# Nanobody mutations at the interface with a DprA winged helix protein

The target was the DprA winged helix domain-containing protein from Luteitalea sp. TBR-22.

Target sequence: MAFRLLLSGGMNQRAHPSFNRPEALQRVVGEYLEMPGLSLSASQAARLWHLDARQCEQLLEVLVDRHFLHRTSRGLYVRPSQH

Starting nanobody, numbered sequentially along the chain: EVQLVESGGGLVQAGDSLRLSCTASGRTSSIFFMAWFRQAPGKEREFVSVIDWSDGSTDYADSVRGRFSISADSAKNTVYLQMNSLKPEDTAVYYCAVITLETLIKHAGRGLYFHWGQGTQVTVSS

All structures were computed, and the binding outcomes drawn from them are predictions rather than measurements.

## The CDR loops and their margins

The first design carried Thr103Ser in CDR3 and was less likely to bind than the starting nanobody, by the model. Thr103 had made no steady contact with the target, yet with serine the nanobody could no longer be placed reliably. The contacts did not explain this, although threonine's branched side chain may have helped shape the loop. The starting nanobody remained the current lead.

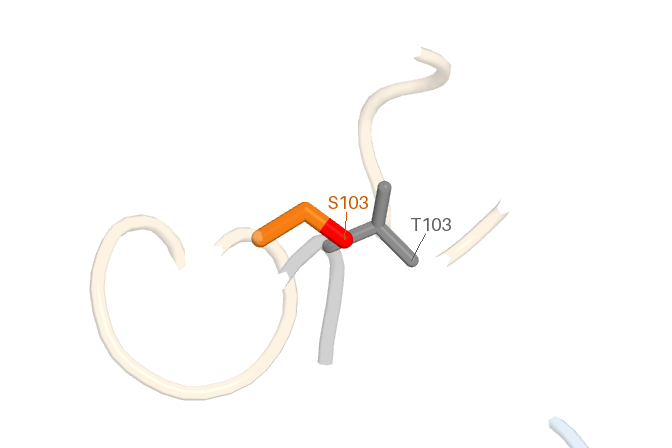
Thr103Ser, with the old side chain in gray and the new one in orange; target residues, blue in these close-ups, are too distant to appear here. Here and below, any dashes link polar atoms that lie close in one sampled model; some don't hold up in repeat predictions, and the text doesn't count them.

Asp52Phe, in CDR2, was predicted to impair binding. The aspartate had formed a salt bridge with target Arg21, and the phenylalanine design had no dependable binding geometry. Exchanging a small carboxylate for a bulky, uncharged ring probably deprived the arginine of a well-placed charge partner. Asp52 was retained.

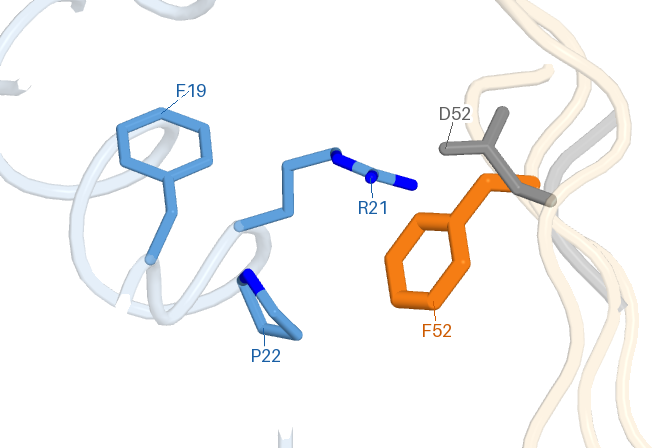
Asp52Phe beside target Phe19, Arg21 and Pro22.

Thr58Lys, also in CDR2, left computed binding about the same. Neither threonine nor lysine engaged the target consistently, which suggested that a longer, charged side chain was tolerated because it lay outside the contact surface. The mutation was not carried forward.

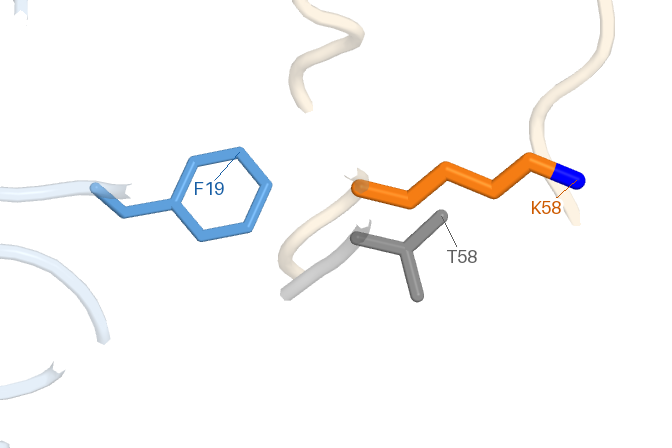
Thr58Lys with target Phe19.

With Phe32Tyr in CDR1, computed binding went down. Phe32 had rested against target Leu25, Val62, Leu63 and Arg66, a largely hydrophobic patch, whereas the tyrosine design did not settle into a convincing complex. Tyrosine adds only a hydroxyl, but burying that group without a hydrogen-bond partner is costly, and this patch may have offered none. The current lead was unchanged.

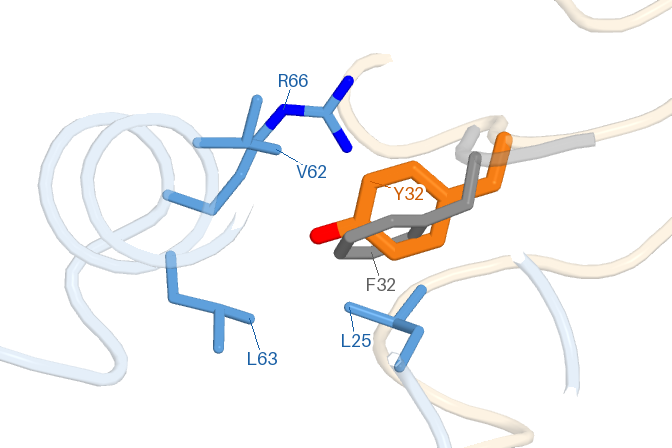
Phe32Tyr among target Leu25, Val62, Leu63 and Arg66.

Ala108His, in CDR3, gave a predicted loss. The alanine had just grazed target Gln26, Gly30 and Leu33 along the face of a helix. With histidine, the model found no reliable arrangement of the two proteins, so there were no new contacts to interpret. The polar imidazole may have been a poor match for this surface, and alanine stayed.

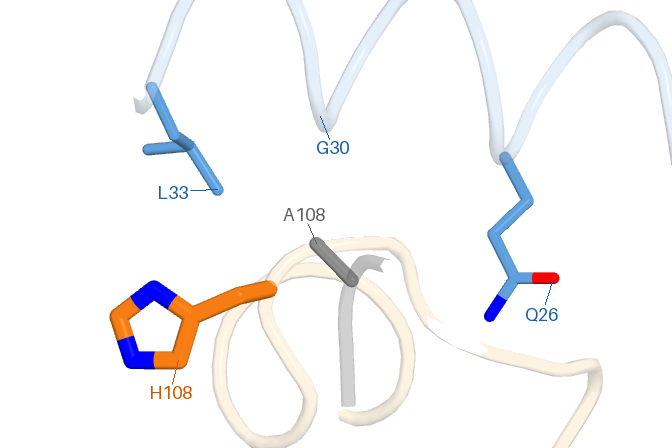
Ala108His laid onto the earlier design's pose, near target Gln26, Gly30 and Leu33.

## The contacts around target Arg21 and Arg66

Ser57Phe, in CDR2, produced a large predicted gain. Serine had held no lasting contact, whereas phenylalanine lay against target Arg21. An aromatic ring suits arginine because it can cover the aliphatic stem or stack with the flat, positively charged guanidinium group.

The nanobody also shifted on the target, bringing framework Phe37 against target Phe19 and framework Phe47 against target Ser18 and Phe19. The gain therefore probably reflected both the ring's own contact and the added framework packing. This design became the current lead.

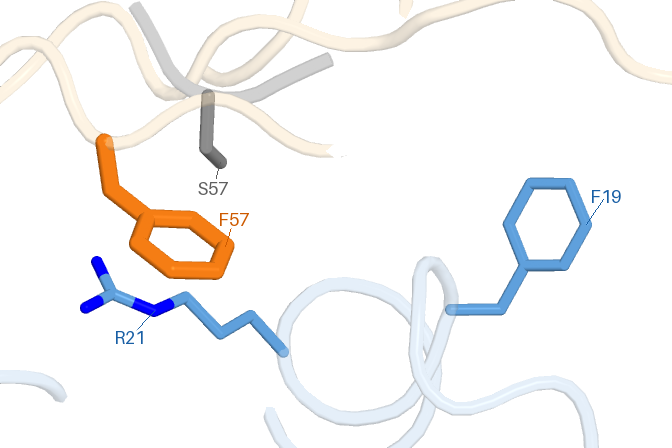
Ser57Phe next to target Phe19 and Arg21.

The next design combined Phe32Asp with Phe57Lys and was far less likely to bind than the current lead, by the model. Asp32 formed a salt bridge with target Arg66 but gave up the phenylalanine's hydrophobic packing. Lys57 no longer held target Arg21, whose like charge may have repelled it.

As the nanobody moved, its Val50 reached target Phe19 and its Leu112 reached target Glu23, while CDR3 lost contacts with target Arg4, Val29 and Leu33. The new salt bridge apparently could not offset these losses, but the share of each mutation was unknown. Neither was kept.

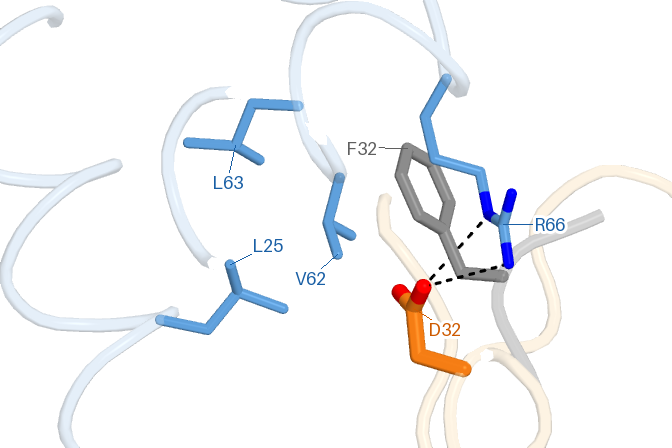
Phe32Asp with target Leu25, Val62, Leu63 and Arg66.

Phe57Tyr together with Ala108Tyr was predicted to be harmless, with no clear benefit. Tyr57 preserved the aromatic contact with target Arg21. Tyr108 extended well beyond the alanine's light touch, lying across target Gly30, Leu33 and Glu34 and hydrogen bonding to Glu34.

A large ring could thus be accommodated at position 108, so size alone was unlikely to explain the histidine result. The additional contacts brought no net predicted gain, although opposing effects of the two mutations could not be excluded. The current lead kept Phe57 and Ala108.

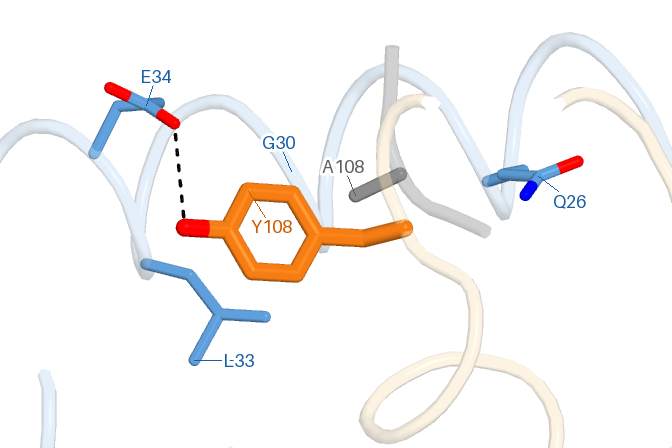
Ala108Tyr along target Gln26, Gly30, Leu33 and Glu34.

The adjacent CDR1 mutations Phe32Leu and Phe33Tyr were together predicted to improve binding. Leu32 stayed against target Leu25 and Arg66 but no longer reached Val62 or Leu63. Tyr33 kept the ring's contacts with target Arg21 and Pro22 and also met Leu25.

In CDR3, Leu104 gained a backbone hydrogen bond to target Gln26, Ile105 exchanged target Leu33 for Val29, and Leu112 met target Glu23. Leu101 lost target Phe68, and His115 lost target Met1. A smaller hydrophobic residue beside a slightly longer aromatic one may have seated the loops better, though neither mutation could be credited alone. Both were carried forward in the new current lead.

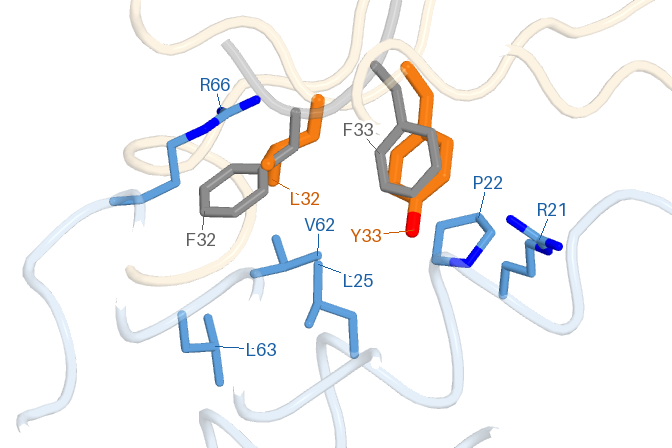
Phe32Leu and Phe33Tyr with target Arg21, Pro22, Leu25, Val62, Leu63 and Arg66.

## CDR3 and the target surface from Phe19 to Gln26

Leu112Thr, in CDR3, sent computed binding sharply down. The leucine had covered target Phe19, Pro22, Glu23 and Gln26, spanning a loop and the start of the neighboring helix. The threonine design yielded no trustworthy complex. Being shorter and partly polar, threonine probably could not fill the same space or shield the phenylalanine and proline rings from water. Leu112 was retained.

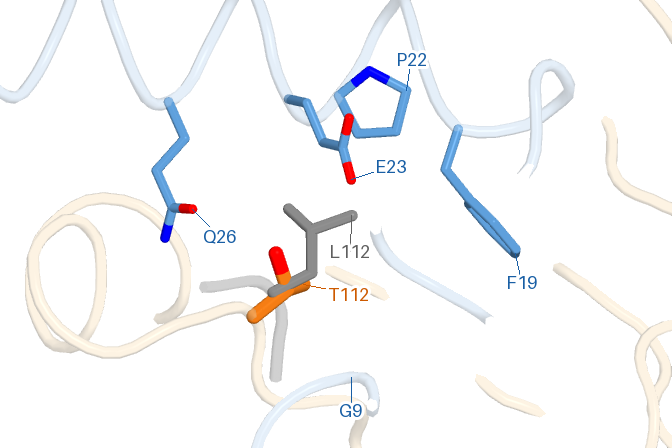
Leu112Thr laid onto the earlier design's pose, with target Gly9, Phe19, Pro22, Glu23 and Gln26.

His107Gly, in the same loop, was predicted to be helpful. His107 had hydrogen bonded to target Gln26 through the backbone, whereas glycine only brushed that residue. The nanobody repositioned, restoring the contact of Leu101 with target Phe68, while Tyr33 left target Leu25 and both Leu104 and Ile105 left target Val29.

These exchanges did not by themselves account for the gain. Glycine permits backbone angles that other residues disfavor, and may have let CDR3 adopt a less strained shape. The design became the current lead.

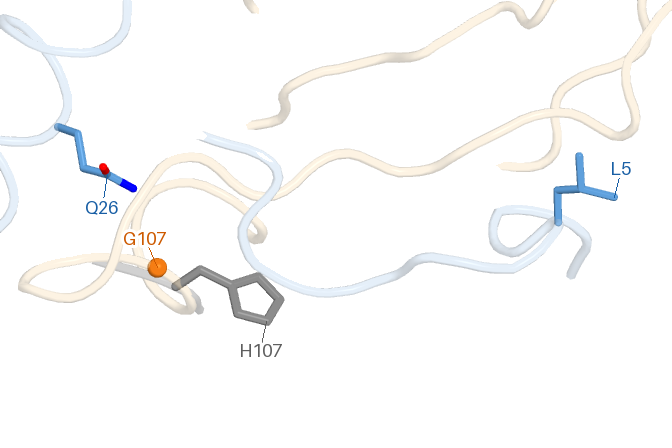
His107Gly near target Leu5 and Gln26.

Pairing Tyr33Gln in CDR1 with Phe114Glu in CDR3 led to a large predicted loss. Tyr33 had lain against target Arg21 and Pro22, and Phe114 against target Phe19. With both rings replaced by flexible polar side chains, the model could not position the nanobody with confidence. Lost ring packing was a plausible cause, as was placing a negative charge beside target Phe19, but the two effects could not be separated. Both aromatic residues stayed.

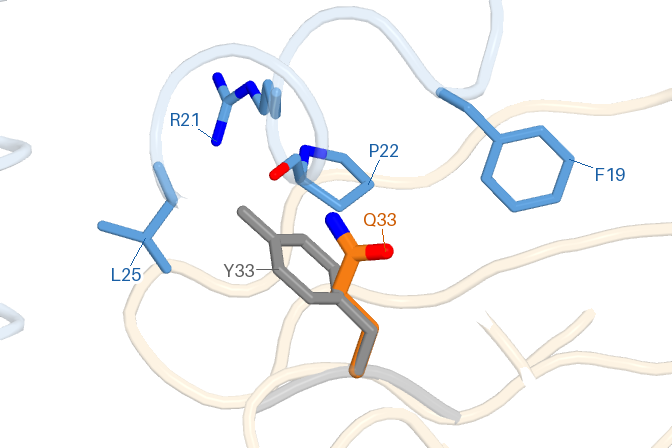
Tyr33Gln laid onto the earlier design's pose, with target Phe19, Arg21, Pro22 and Leu25.

The CDR3 mutation Gly111Lys made the nanobody less likely to bind, by the model. Lysine preserved the backbone hydrogen bond from this position to target Gln26 but added no other contact. The binding geometry changed, and Leu104 lost its own backbone hydrogen bond to Gln26. A side chain at position 111 may have distorted the stretch of loop that held the glutamine, and Gly111 was kept.

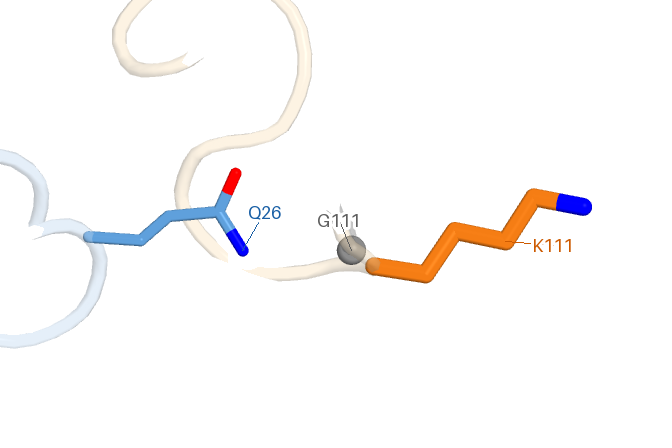
Gly111Lys and target Gln26, with the old binder laid onto the new pose.

## The helical faces under CDR1 and CDR3

Tyr33Met in CDR1, combined with Ile99Phe in CDR3, was predicted to impair binding severely. Met33 still touched target Pro22 but not Arg21, and Phe99 contacted Pro22 just as the isoleucine had. In the rearranged complex, Phe57 also lost target Arg21 and Leu32 lost target Leu25.

New contacts of Phe37, Leu104 and Tyr113 with target Leu5, Val29 and Arg4, respectively, did not appear to compensate. The result was consistent with a need for aromatic packing around target Arg21, but crowding by the larger Phe99 could also have contributed. The current lead was unchanged.

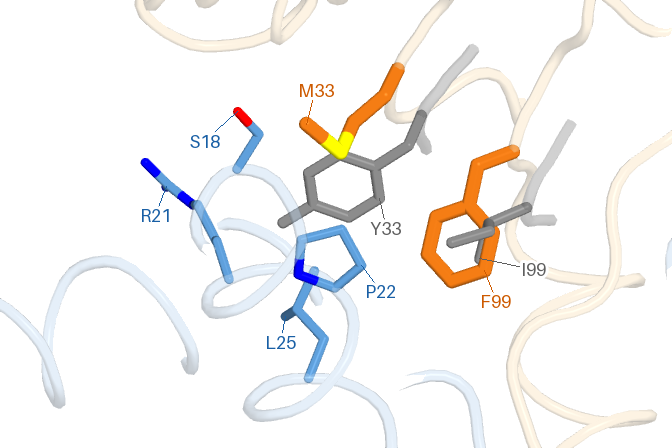
Tyr33Met and Ile99Phe around target Ser18, Arg21, Pro22 and Leu25.

Computed binding fell with Ala108Ser in CDR3. Serine skimmed target Gln26, Gly30 and Leu33 much as alanine had, and a shift of the nanobody brought Tyr33 to target Leu25 and Tyr113 to target Arg4. The contacts offered no clear reason for the loss. Possibly the hydroxyl lacked a partner, unlike the longer tyrosine, which had reached target Glu34. Alanine was again retained.

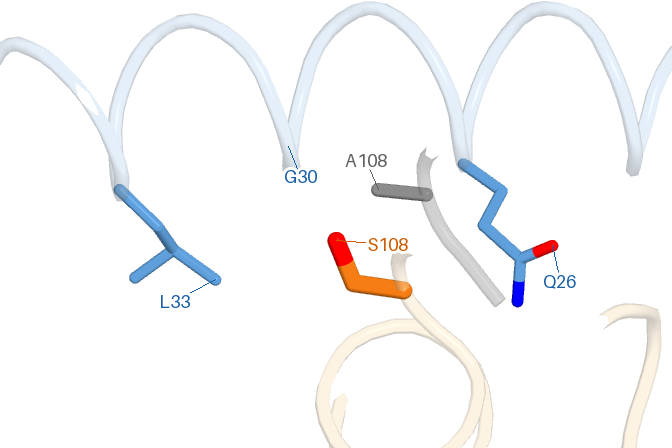
Ala108Ser beside target Gln26, Gly30 and Leu33.

Leu32Asp, in CDR1, was predicted to be harmful. The leucine had packed against target Leu25 and Arg66. Aspartate kept the Leu25 contact and formed a salt bridge with Arg66, with some movement of the nanobody. Made here without a second mutation, the change suggested that the salt bridge did not repay the cost of putting a charge against a hydrophobic patch. Leu32 stayed.

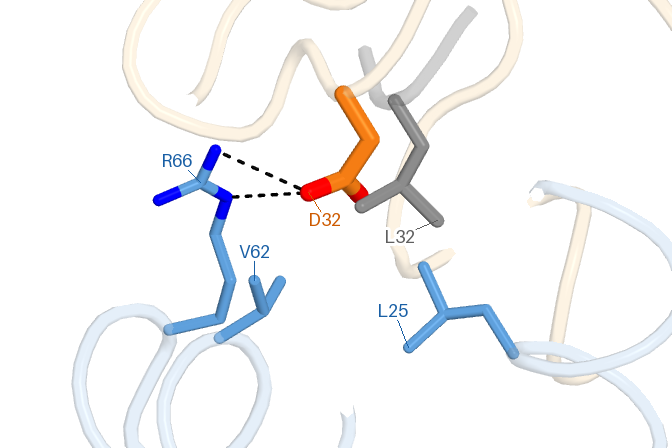
Leu32Asp with target Leu25, Val62 and Arg66.

## The complete interface

The best design overall carried Phe32Leu, Phe33Tyr, Ser57Phe and His107Gly. By the model, it was far more likely to bind than the starting nanobody, and its interface was predicted with confidence.

Final sequence: EVQLVESGGGLVQAGDSLRLSCTASGRTSSILYMAWFRQAPGKEREFVSVIDWSDGFTDYADSVRGRFSISADSAKNTVYLQMNSLKPEDTAVYYCAVITLETLIKGAGRGLYFHWGQGTQVTVSS

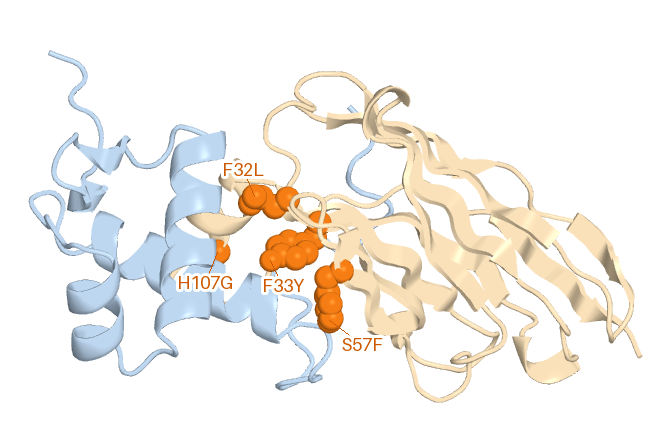
The whole final complex, with the target in pale blue, the binder in pale orange and the side chains that differ from the start as orange spheres.

## What the target wants from a binder

The predictions favored surrounding target Arg21 with acidic and aromatic side chains. Binder Asp52 and Asp55 supplied salt bridges, while Tyr33 and Phe57 supplied rings. Introducing the ring at position 57 gave the only large predicted gain, and tyrosine also appeared acceptable there.

At target Phe19 and Pro22, the predictions favored substantial hydrophobic side chains. Binder Leu112 touched both, Ile99 met Pro22, and Phe37, Phe47, Val50 and Phe114 gathered around Phe19. At target Leu25 and Arg66, they favored a nonpolar residue at binder position 32, with leucine beside Tyr33 the best combination tried. In CDR3, they favored glycine at 107 and 111, with Gly111 and Leu104 holding target Gln26 through backbone hydrogen bonds, and Leu101 and Ile105 covering target Phe68.

The predictions argued against aspartate or tyrosine at binder position 32, phenylalanine at 52, serine at 103, histidine or serine at 108, lysine at 111 and threonine at 112. Designs that removed the ring at 33 or 57 also showed large predicted losses, though always alongside another mutation. Overall, the model favored preserving aromatic and hydrophobic packing over trading it for a new charge pair.